Substitutions in a nanobody against ParE

The target is the plasmid stabilization system protein ParE from Burkholderia. The site combines a helical surface, carrying both hydrophobic and charged side chains, with a neighboring strand. The binder is a nanobody of 119 residues. Every structure and binding outcome here is a prediction from a modeled interface, not a measurement.

Target sequence: MTPAPYRVVFSPEAVDQLSELEARIAARGAPVTAQRYVDAIVTFCEQLDRFPQRGVPREDLLVGLRLTHYRGSTVIAYRITEEQVAVLGIYHGGQDYAADFQSSIDD

Starting nanobody: QVKLQESGGGLVQPGGSLRLSCASSVPRSLTLFMGWYRQAPGKQRELVAGIYKDGSTNYADSVKGRFTISRDDAKNTVFLQMNSLTTEDTAVYYCNAEANYYRSGLQYWGQGTQVTVSS

In silico complex, binder last:
């Protein structure tokens, strides 16, 4: 049984990042593989509904920000609010996620 | 950048058929709804047909029995099969997708494809 205190939702930026990742993988000639890879990331994010405080806090970047990793190289940035776990960004391959959150600090 | 790309519009005689396609770059697991809206000159945009993530469908009364929405998950594409067309079906048809995001549903729109039913 899963306690479901949080609804996992995705920001417009996270949707764009996942769409861009899918397109990059699909460009290697494997669109079904690209879809499955992105599906797996989404599934991993959705599992934050039960244990949202397990990610590493990064209050220095954004109040309430937490980071977790998918398969070592994918950083998932999210924030816990009263009702939701909001996935704010999906970063892969050493992308500079810190720059994104310094520019969004007043958010 | 997320895109919805419509195709399949055109000129057709009354009683004819067309099949619209909308390819989406919204990740399929984040897509809550995809559908078709239409807008005739001087009228408000109206829902024609939609398909939800669970596969359930919704149709406007004016198209029930004539139009069928379907989805190909492998191609991340929805189709609108339009049969028994009449001049009242003439409109620009827009693809719409709603994705999950943290404040409210994020909607994406295609640029529209013209359907003209004329003798």
């Amino acid at each position: 049984m899963t306690p479901a205190p949080y609804r996992v939702v995705f920001s417009p930026e996270a949707v764009d990042q996942l769409s861009e990742l899918e397109a990059r993988i699909a460009a290697r000639g494997a669109p079904v593989t690209a879809q499955r890879y992105v599906d797996a990331i989404v599934t991993f994010c959705e599992q934050l509904d039960r244990f949202p405080q397990r990610g590493v806090p990064r209050e220095d970047l954004l109040v309430g920000l937490r980071l977790t990793h998918y398969r070592g190289s994918t950083v998932i940035a999210y924030r816990i609010t009263e009702e939701q776990v909001a996935v704010l960004g999906i970063y892969h391959g050493g992308q500079d996620y810190a720059a994104d959150f310094q520019s969004s600090i007043d958010d | 950048q997320v895109k919805l790309q419509e195709s399949g519009g055109g000129l057709v005689q009354p009683g004819g058929s067309l099949r619209l396609s909308c390819a989406s770059s919204v990740p399929r697991s984040l897509t809550l709804f995809m559908g078709w809206y239409r807008q005739a000159p001087g009228k408000q945009r109206e829902l024609v047909a939609g398909i939800y993530k669970d596969g359930s469908t919704n149709y406007a009364d004016s198209v029930k029995g004539r139009f069928t929405i379907s989805r190909d998950d492998a191609k991340n594409t929805v189709f609108l099969q339009m049969n028994s067309l009449t001049t009242e079906d003439t409109a620009v048809y827009y693809c719409n997708a709603e994705a999950n995001y943290y404040r409210s549903g994020l909607q994406y729109w295609g640029q529209g494809t013209q359907v003209t039913v004329s003798s």

Numbering runs sequentially along each chain and follows no antibody scheme. At the start, the nanobody's CDR1 loop lies mainly against the target's helices, while its CDR3 loop meets the stretch from target Val8 to Pro12. Each trial alters the best design so far, called the incumbent, and is judged against it.

Trial 1 puts serine in place of binder Tyr102, and the variant is predicted to bind better. In CDR3, the tyrosine rests against target Val9 and Ala86. The serine gives up that packing in this model and gains a backbone hydrogen bond to target Arg7. A smaller residue may let the loop sit more comfortably along the strand. Ser102 is carried forward.

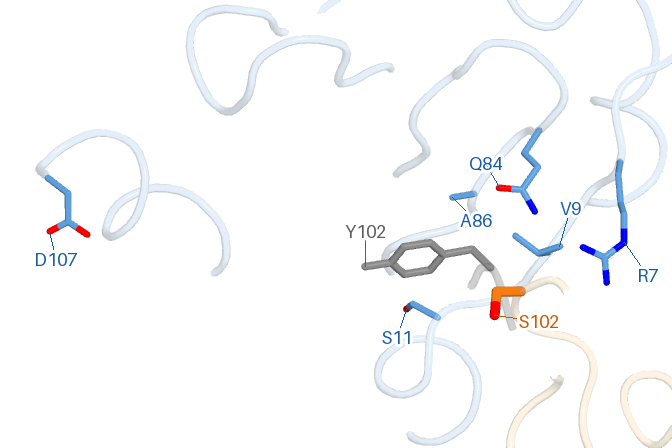
Serine (orange) in place of binder Tyr102 (gray), with target residues including Arg7, Val9 and Ala86 in blue. The close-ups each come from a single predicted structure, whose polar contacts are dashed; a bond that most other predictions lack is treated as absent in the text.

In trial 2, glutamate in place of binder Pro27 is expected to impair binding severely. This CDR1 proline nestles against target Leu18, Ser19 and Val38, and the variant has no reliably modeled position on the target. Glutamate probably costs the loop some rigidity while bringing a charge to a largely hydrophobic patch. The incumbent stays.

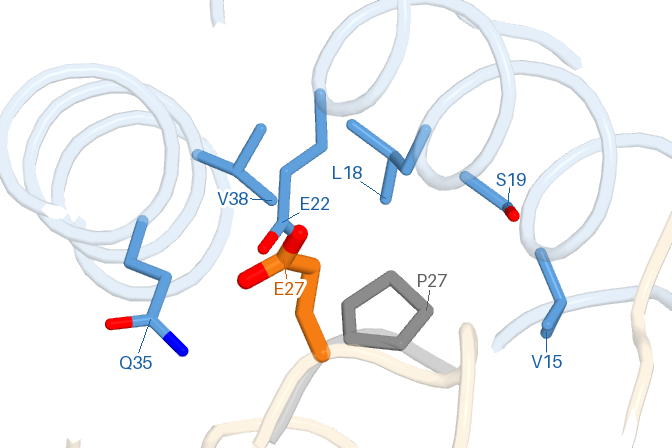
Glutamate in place of binder Pro27, overlaid on the earlier pose beside target Leu18, Ser19 and Val38.

Trial 3 makes a change in CDR3: arginine in place of binder Glu98. The predicted outcome is essentially unchanged binding. Neither side chain holds a lasting contact with the target. Elsewhere, binder Gln1 and Ser25 gain hydrogen bonds to target Glu20 and Ser19, while binder Asn100 loses its packing against target Val9. These shifts may offset one another, and the substitution is not kept.

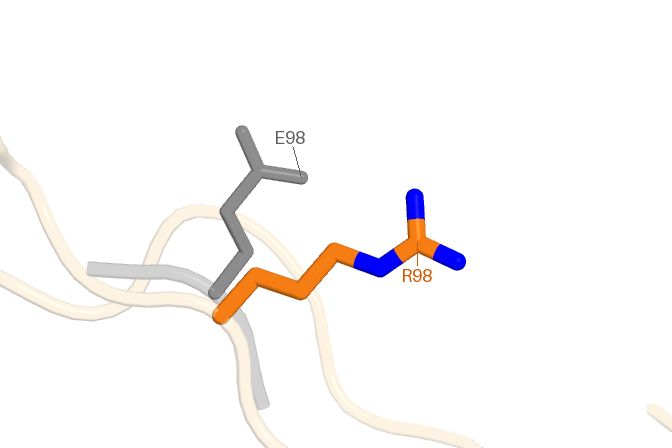
Arginine in place of binder Glu98, with no target residue near enough to draw.

Trial 4 tries proline in place of Leu30 and leucine in place of Tyr101 on the binder: predicted binding is sharply down. Leu30 had packed against target Phe10, Val15 and Val42, and Tyr101 against target Ser11 and Pro12. The variant cannot be placed with confidence. Proline could distort CDR1 and strip away hydrophobic contact, but the two effects cannot be separated. Both substitutions are dropped.

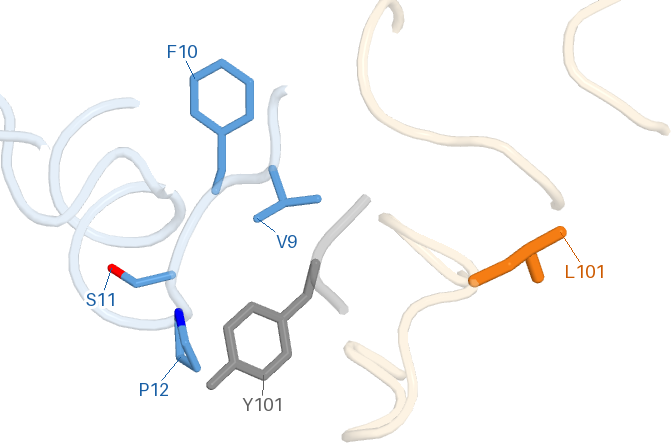
Leucine in place of binder Tyr101, overlaid on the earlier pose beside target Ser11 and Pro12.

What is modeled in trial 5 is alanine in place of binder Asn100, and it appears to impair binding. The asparagine hydrogen-bonds to the backbone of target Val8, lies against Val9 and pairs backbone to backbone with Phe10. Alanine only grazes Phe10, and binder Arg103 ends up near the similarly charged target Arg7. Losing a polar anchor on the strand probably unsettles the loop. Asn100 stays.

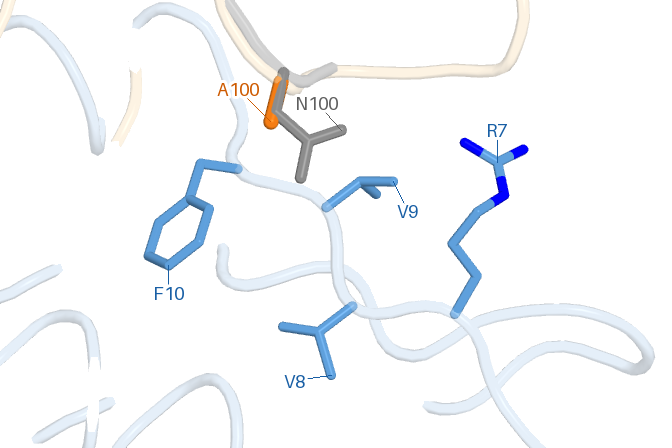
Alanine in place of binder Asn100, with target Arg7, Val8, Val9 and Phe10.

Relative to the incumbent, methionine in place of binder Pro27 gives a far poorer predicted binder in trial 6. No dependable arrangement replaces the proline's fit against target Leu18, Ser19 and Val38. Since hydrophobic methionine fails as glutamate does, charge cannot be the whole explanation, and proline's compact, constraining ring is the likelier asset. The proline is retained.

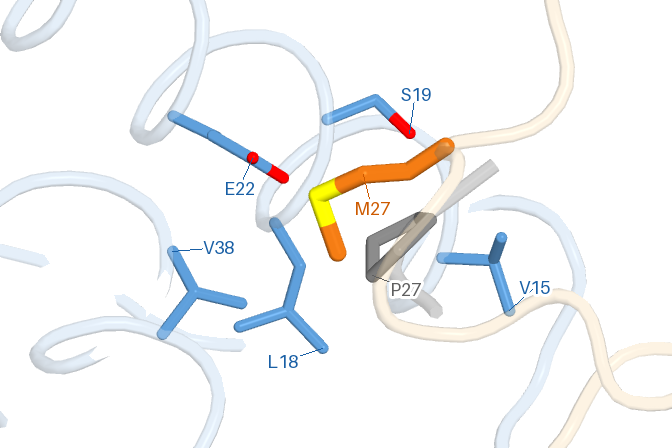
Methionine in place of binder Pro27, with target Leu18, Ser19 and Val38.

The variant in trial 7, with serine in place of binder Tyr101, is predicted to bind better. Packing against target Ser11 and Pro12 gives way to a hydrogen bond with the backbone of target Phe10, which now also pairs with the backbone of binder Ser102. Binder Gln1 and Ser25 gain hydrogen bonds too, although Asn100 slips off target Val9. The strand seems to reward hydrogen bonding over aromatic bulk. Ser101 joins Ser102 in the incumbent.

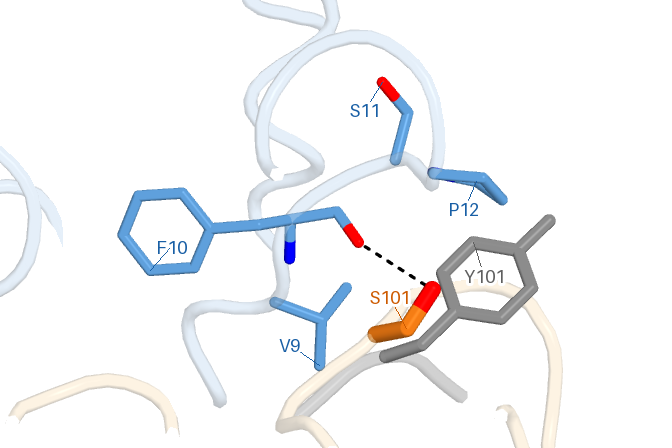
Serine in place of binder Tyr101, with target Phe10, Ser11 and Pro12.

In trial 8, aspartate in place of binder Arg103 makes little difference to predicted binding. Both residues lean on target Pro12, which has no charge to distinguish between them. That may be why a full charge reversal is tolerated at this CDR3 position. The incumbent is unchanged.

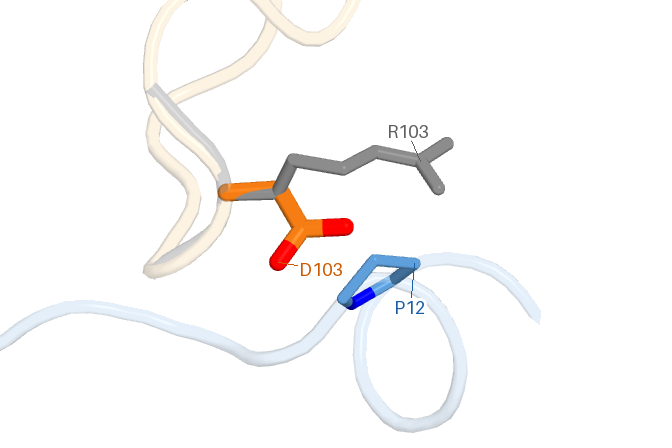
Aspartate in place of binder Arg103, with target Pro12.

Trial 9 makes two changes to the binder: arginine in place of Glu98 and valine in place of Leu106. The computed outcome is about the same binding. Position 98 still has no stable target partner, and the shorter valine only brushes target Pro12, where leucine had packed. That contact seems to matter little, unless the arginine compensates. Neither substitution is adopted.

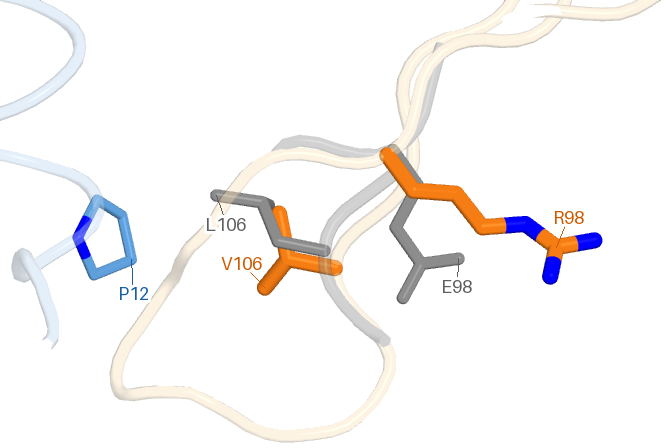
Valine in place of binder Leu106 and arginine in place of Glu98, with target Pro12.

Trial 10 brings aspartate in place of Ser29 and tyrosine in place of Leu30 on the binder: predicted binding falls steeply. Ser29 had hydrogen-bonded to target Asp39 and touched Val42, while Leu30 lay against target Phe10, Val15 and Val42. The variant's placement is uncertain. Aspartate could repel Asp39 and tyrosine could crowd the hydrophobic patch, so either or both may be responsible. The incumbent stands.

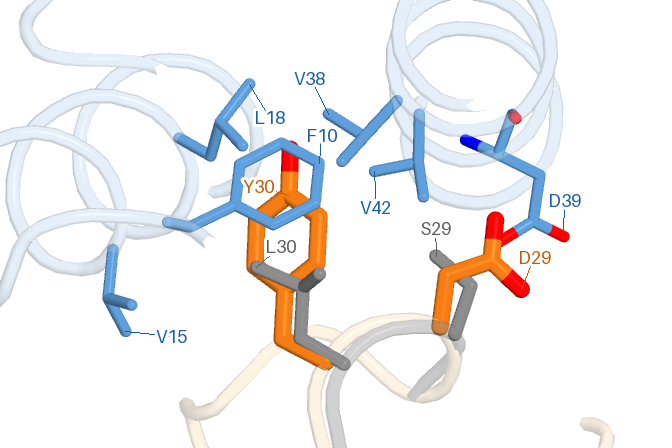
Aspartate in place of binder Ser29 and tyrosine in place of Leu30, overlaid on the earlier pose beside target Phe10, Val15, Asp39 and Val42.

Trial 11 models methionine in place of binder Arg28, and it appears to weaken binding. This CDR1 arginine forms a salt bridge with target Asp39 and both packs against and hydrogen-bonds to target Gln35. Methionine merely skims Gln35. It offers length without a charged, hydrogen-donating tip, which suggests that the tip is what counts here. Arg28 stays.

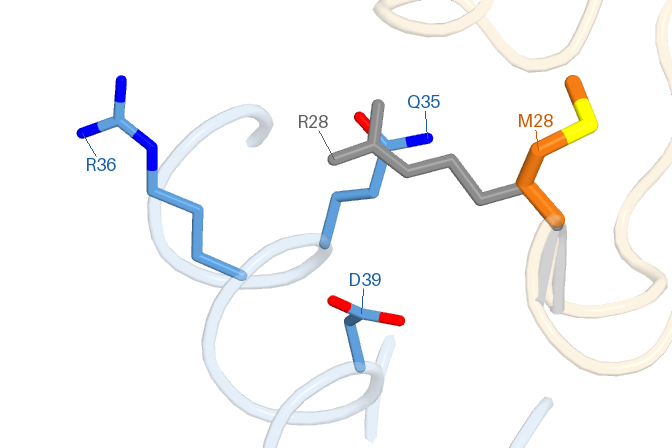
Methionine in place of binder Arg28, with target Gln35, Arg36 and Asp39.

Compared with the incumbent, tyrosine in place of binder Phe33 yields a roughly equivalent predicted binder in trial 12. Although the position belongs to CDR1, neither ring engages the target consistently, so the added hydroxyl presumably has nothing there to bond with. Phe33 is retained.

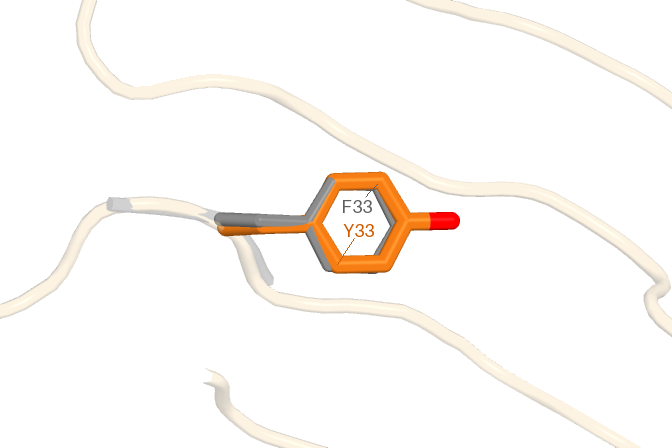
Tyrosine in place of binder Phe33, with no target residue near enough to draw.

Trial 13 combines isoleucine in place of binder Leu30 with aspartate in place of Tyr108, and this variant is predicted to bind worse. Isoleucine keeps the contacts with target Phe10, Val15 and Val42, while aspartate loses the tyrosine's light touch on target Val15 and Asp16. Binder Asn100 regains strand contacts, but Gln1 and Ser25 lose hydrogen bonds and Ser102 comes off target Val9. Repulsion from Asp16 or isoleucine's different branching could be the cause. Neither substitution is kept.

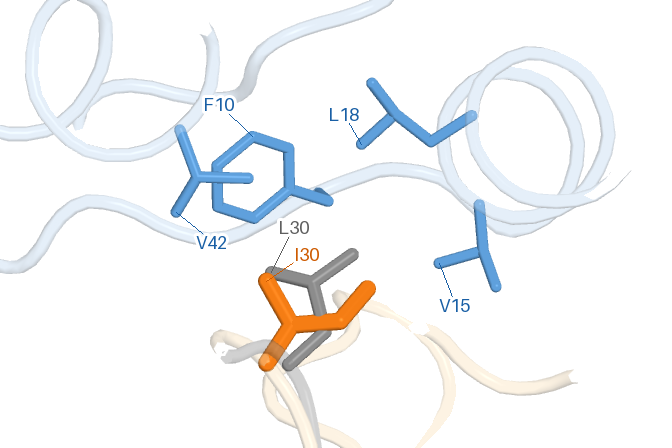
Isoleucine in place of binder Leu30, with target Phe10, Val15, Leu18 and Val42.

In trial 14, tryptophan in place of binder Tyr108 is expected to make no real difference to binding. The larger ring settles against target Val15, where tyrosine only grazed Val15 and Asp16, but binder Ser25 loses a hydrogen bond to target Ser19. The local gain may be canceled by the distant loss. Tyr108 remains.

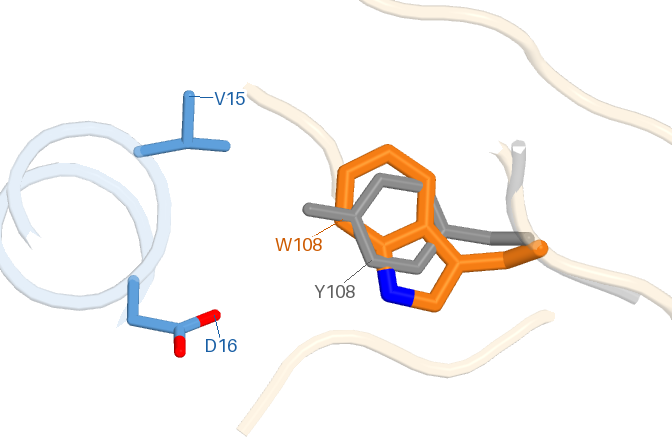
Tryptophan in place of binder Tyr108, with target Val15 and Asp16.

Trial 15 changes both binder loops: arginine in place of Pro27 and tyrosine in place of Asn100. The predicted outcome is a large decline. The proline had fitted against target Leu18, Ser19 and Val38, and the asparagine had bonded to the backbone of target Val8. No trustworthy complex emerges without them. Both positions have already proved sensitive, so the loss cannot be assigned to one. The pair is discarded.

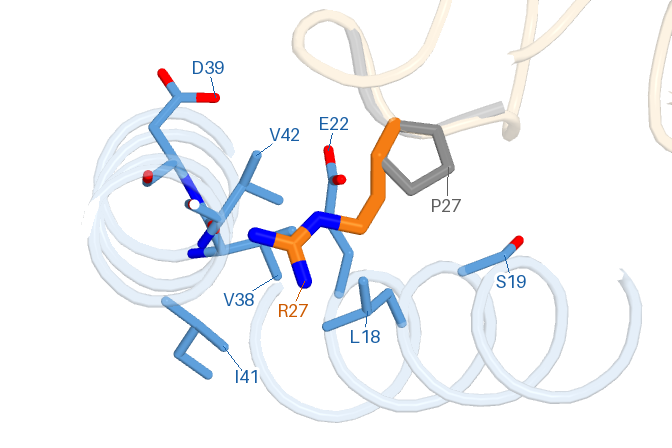
Arginine in place of binder Pro27, overlaid on the earlier pose beside target Leu18, Ser19, Glu22 and Val38.

Trial 16 pairs arginine in place of Glu98 with aspartate in place of Arg103 on the binder: predicted binding is up. Position 98 still makes no lasting target contact, and position 103 still rests on target Pro12, but binder Asn100 recovers its backbone hydrogen bond with target Phe10. Neither substitution helped alone, though Arg98 was tried singly on an earlier incumbent. Their own contacts do not explain the gain; exchanging the charges may favor a CDR3 shape that suits the strand. Both are carried forward.

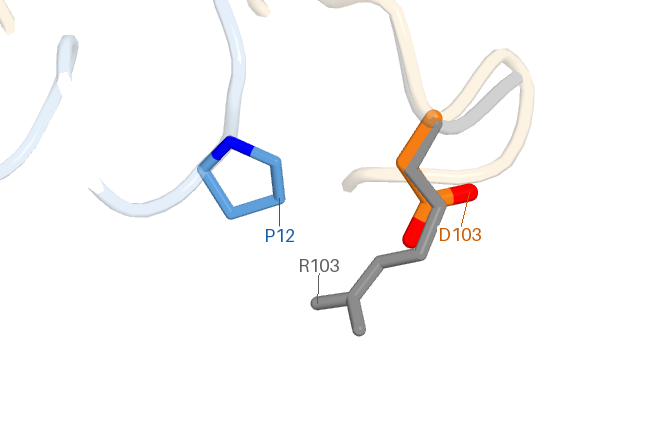
Aspartate in place of binder Arg103, beside target Pro12.

Modeled in trial 17 is tyrosine in place of binder Leu30, and it appears to impair binding greatly. Leucine's packing against target Phe10, Val15 and Val42 gives way to a complex with no well-defined arrangement. Tyrosine is thus damaging even without the aspartate that accompanied it in trial 10, probably because its ring and hydroxyl fit this hydrophobic patch poorly. Leu30 stays.

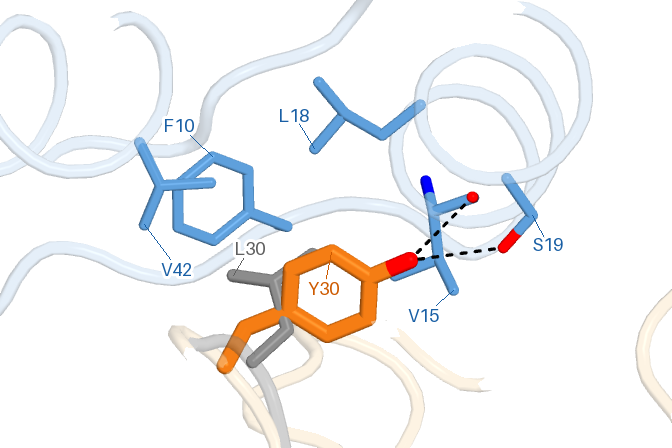
Tyrosine in place of binder Leu30, with target Phe10, Val15 and Val42.

Relative to the incumbent, leucine in place of binder Asn100 makes a much poorer predicted binder in trial 18. Leucine lies against target Phe10 but forfeits the hydrogen bonds to Val8 and Phe10 and the packing on Val9. It is close to asparagine in size, so this result, together with alanine's, points to the amide's hydrogen bonding as the important feature. Asn100 is retained.

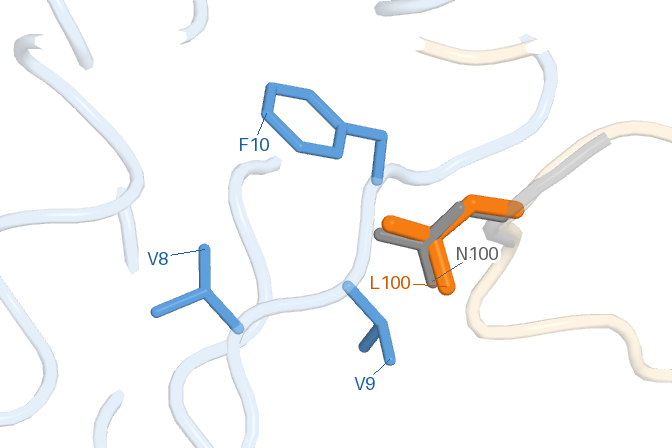
Leucine in place of binder Asn100, with target Val8, Val9 and Phe10.

The variant in trial 19 has arginine in place of binder Ser29 and is predicted to bind about the same. Serine hydrogen-bonds to target Asp39 and touches Val42. Arginine packs against both, hydrogen-bonds to the Asp39 backbone and target Thr43, and forms a salt bridge with target Glu46. The cost of ordering and desolvating a long side chain may consume the benefit of those extra contacts. Ser29 stays.

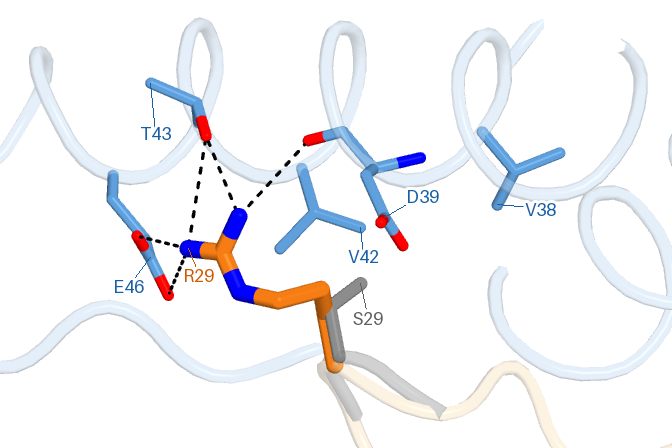
Arginine in place of binder Ser29, with target Asp39, Val42, Thr43 and Glu46.

The best design overall is the incumbent from trial 16, with arginine in place of Glu98, serines in place of Tyr101 and Tyr102, and aspartate in place of Arg103. It is predicted to bind far better than the starting nanobody, and its interface is modeled with confidence.

Final nanobody: QVKLQESGGGLVQPGGSLRLSCASSVPRSLTLFMGWYRQAPGKQRELVAGIYKDGSTNYADSVKGRFTISRDDAKNTVFLQMNSLTTEDTAVYYCNARANSSDSGLQYWGQGTQVTVSS

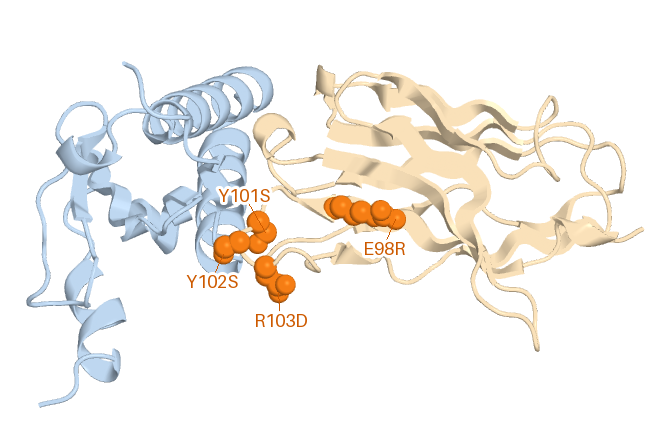
The final complex, with the target in pale blue, the binder in pale orange and the side chains that differ from the start as orange spheres.

Against this target's helices, the predictions favor keeping CDR1 as it began: compact Pro27 on target Leu18 and Val38, positive Arg28 at target Gln35 and Asp39, and aliphatic Leu30 among target Phe10, Val15 and Val42. Binder position 29 accepts serine or arginine. Along the strand, they favor small polar binder residues that hydrogen-bond to the target's backbone, namely Asn100, Ser101 and Ser102, supported by Arg98 and Asp103 as a pair. Swapping one aromatic for another at binder position 33 or 108 brings little.

The predictions argue against long side chains at binder position 27, losing the charged tip at 28, tyrosine at 30, nonpolar residues at 100, and bulky tyrosines at 101 and 102.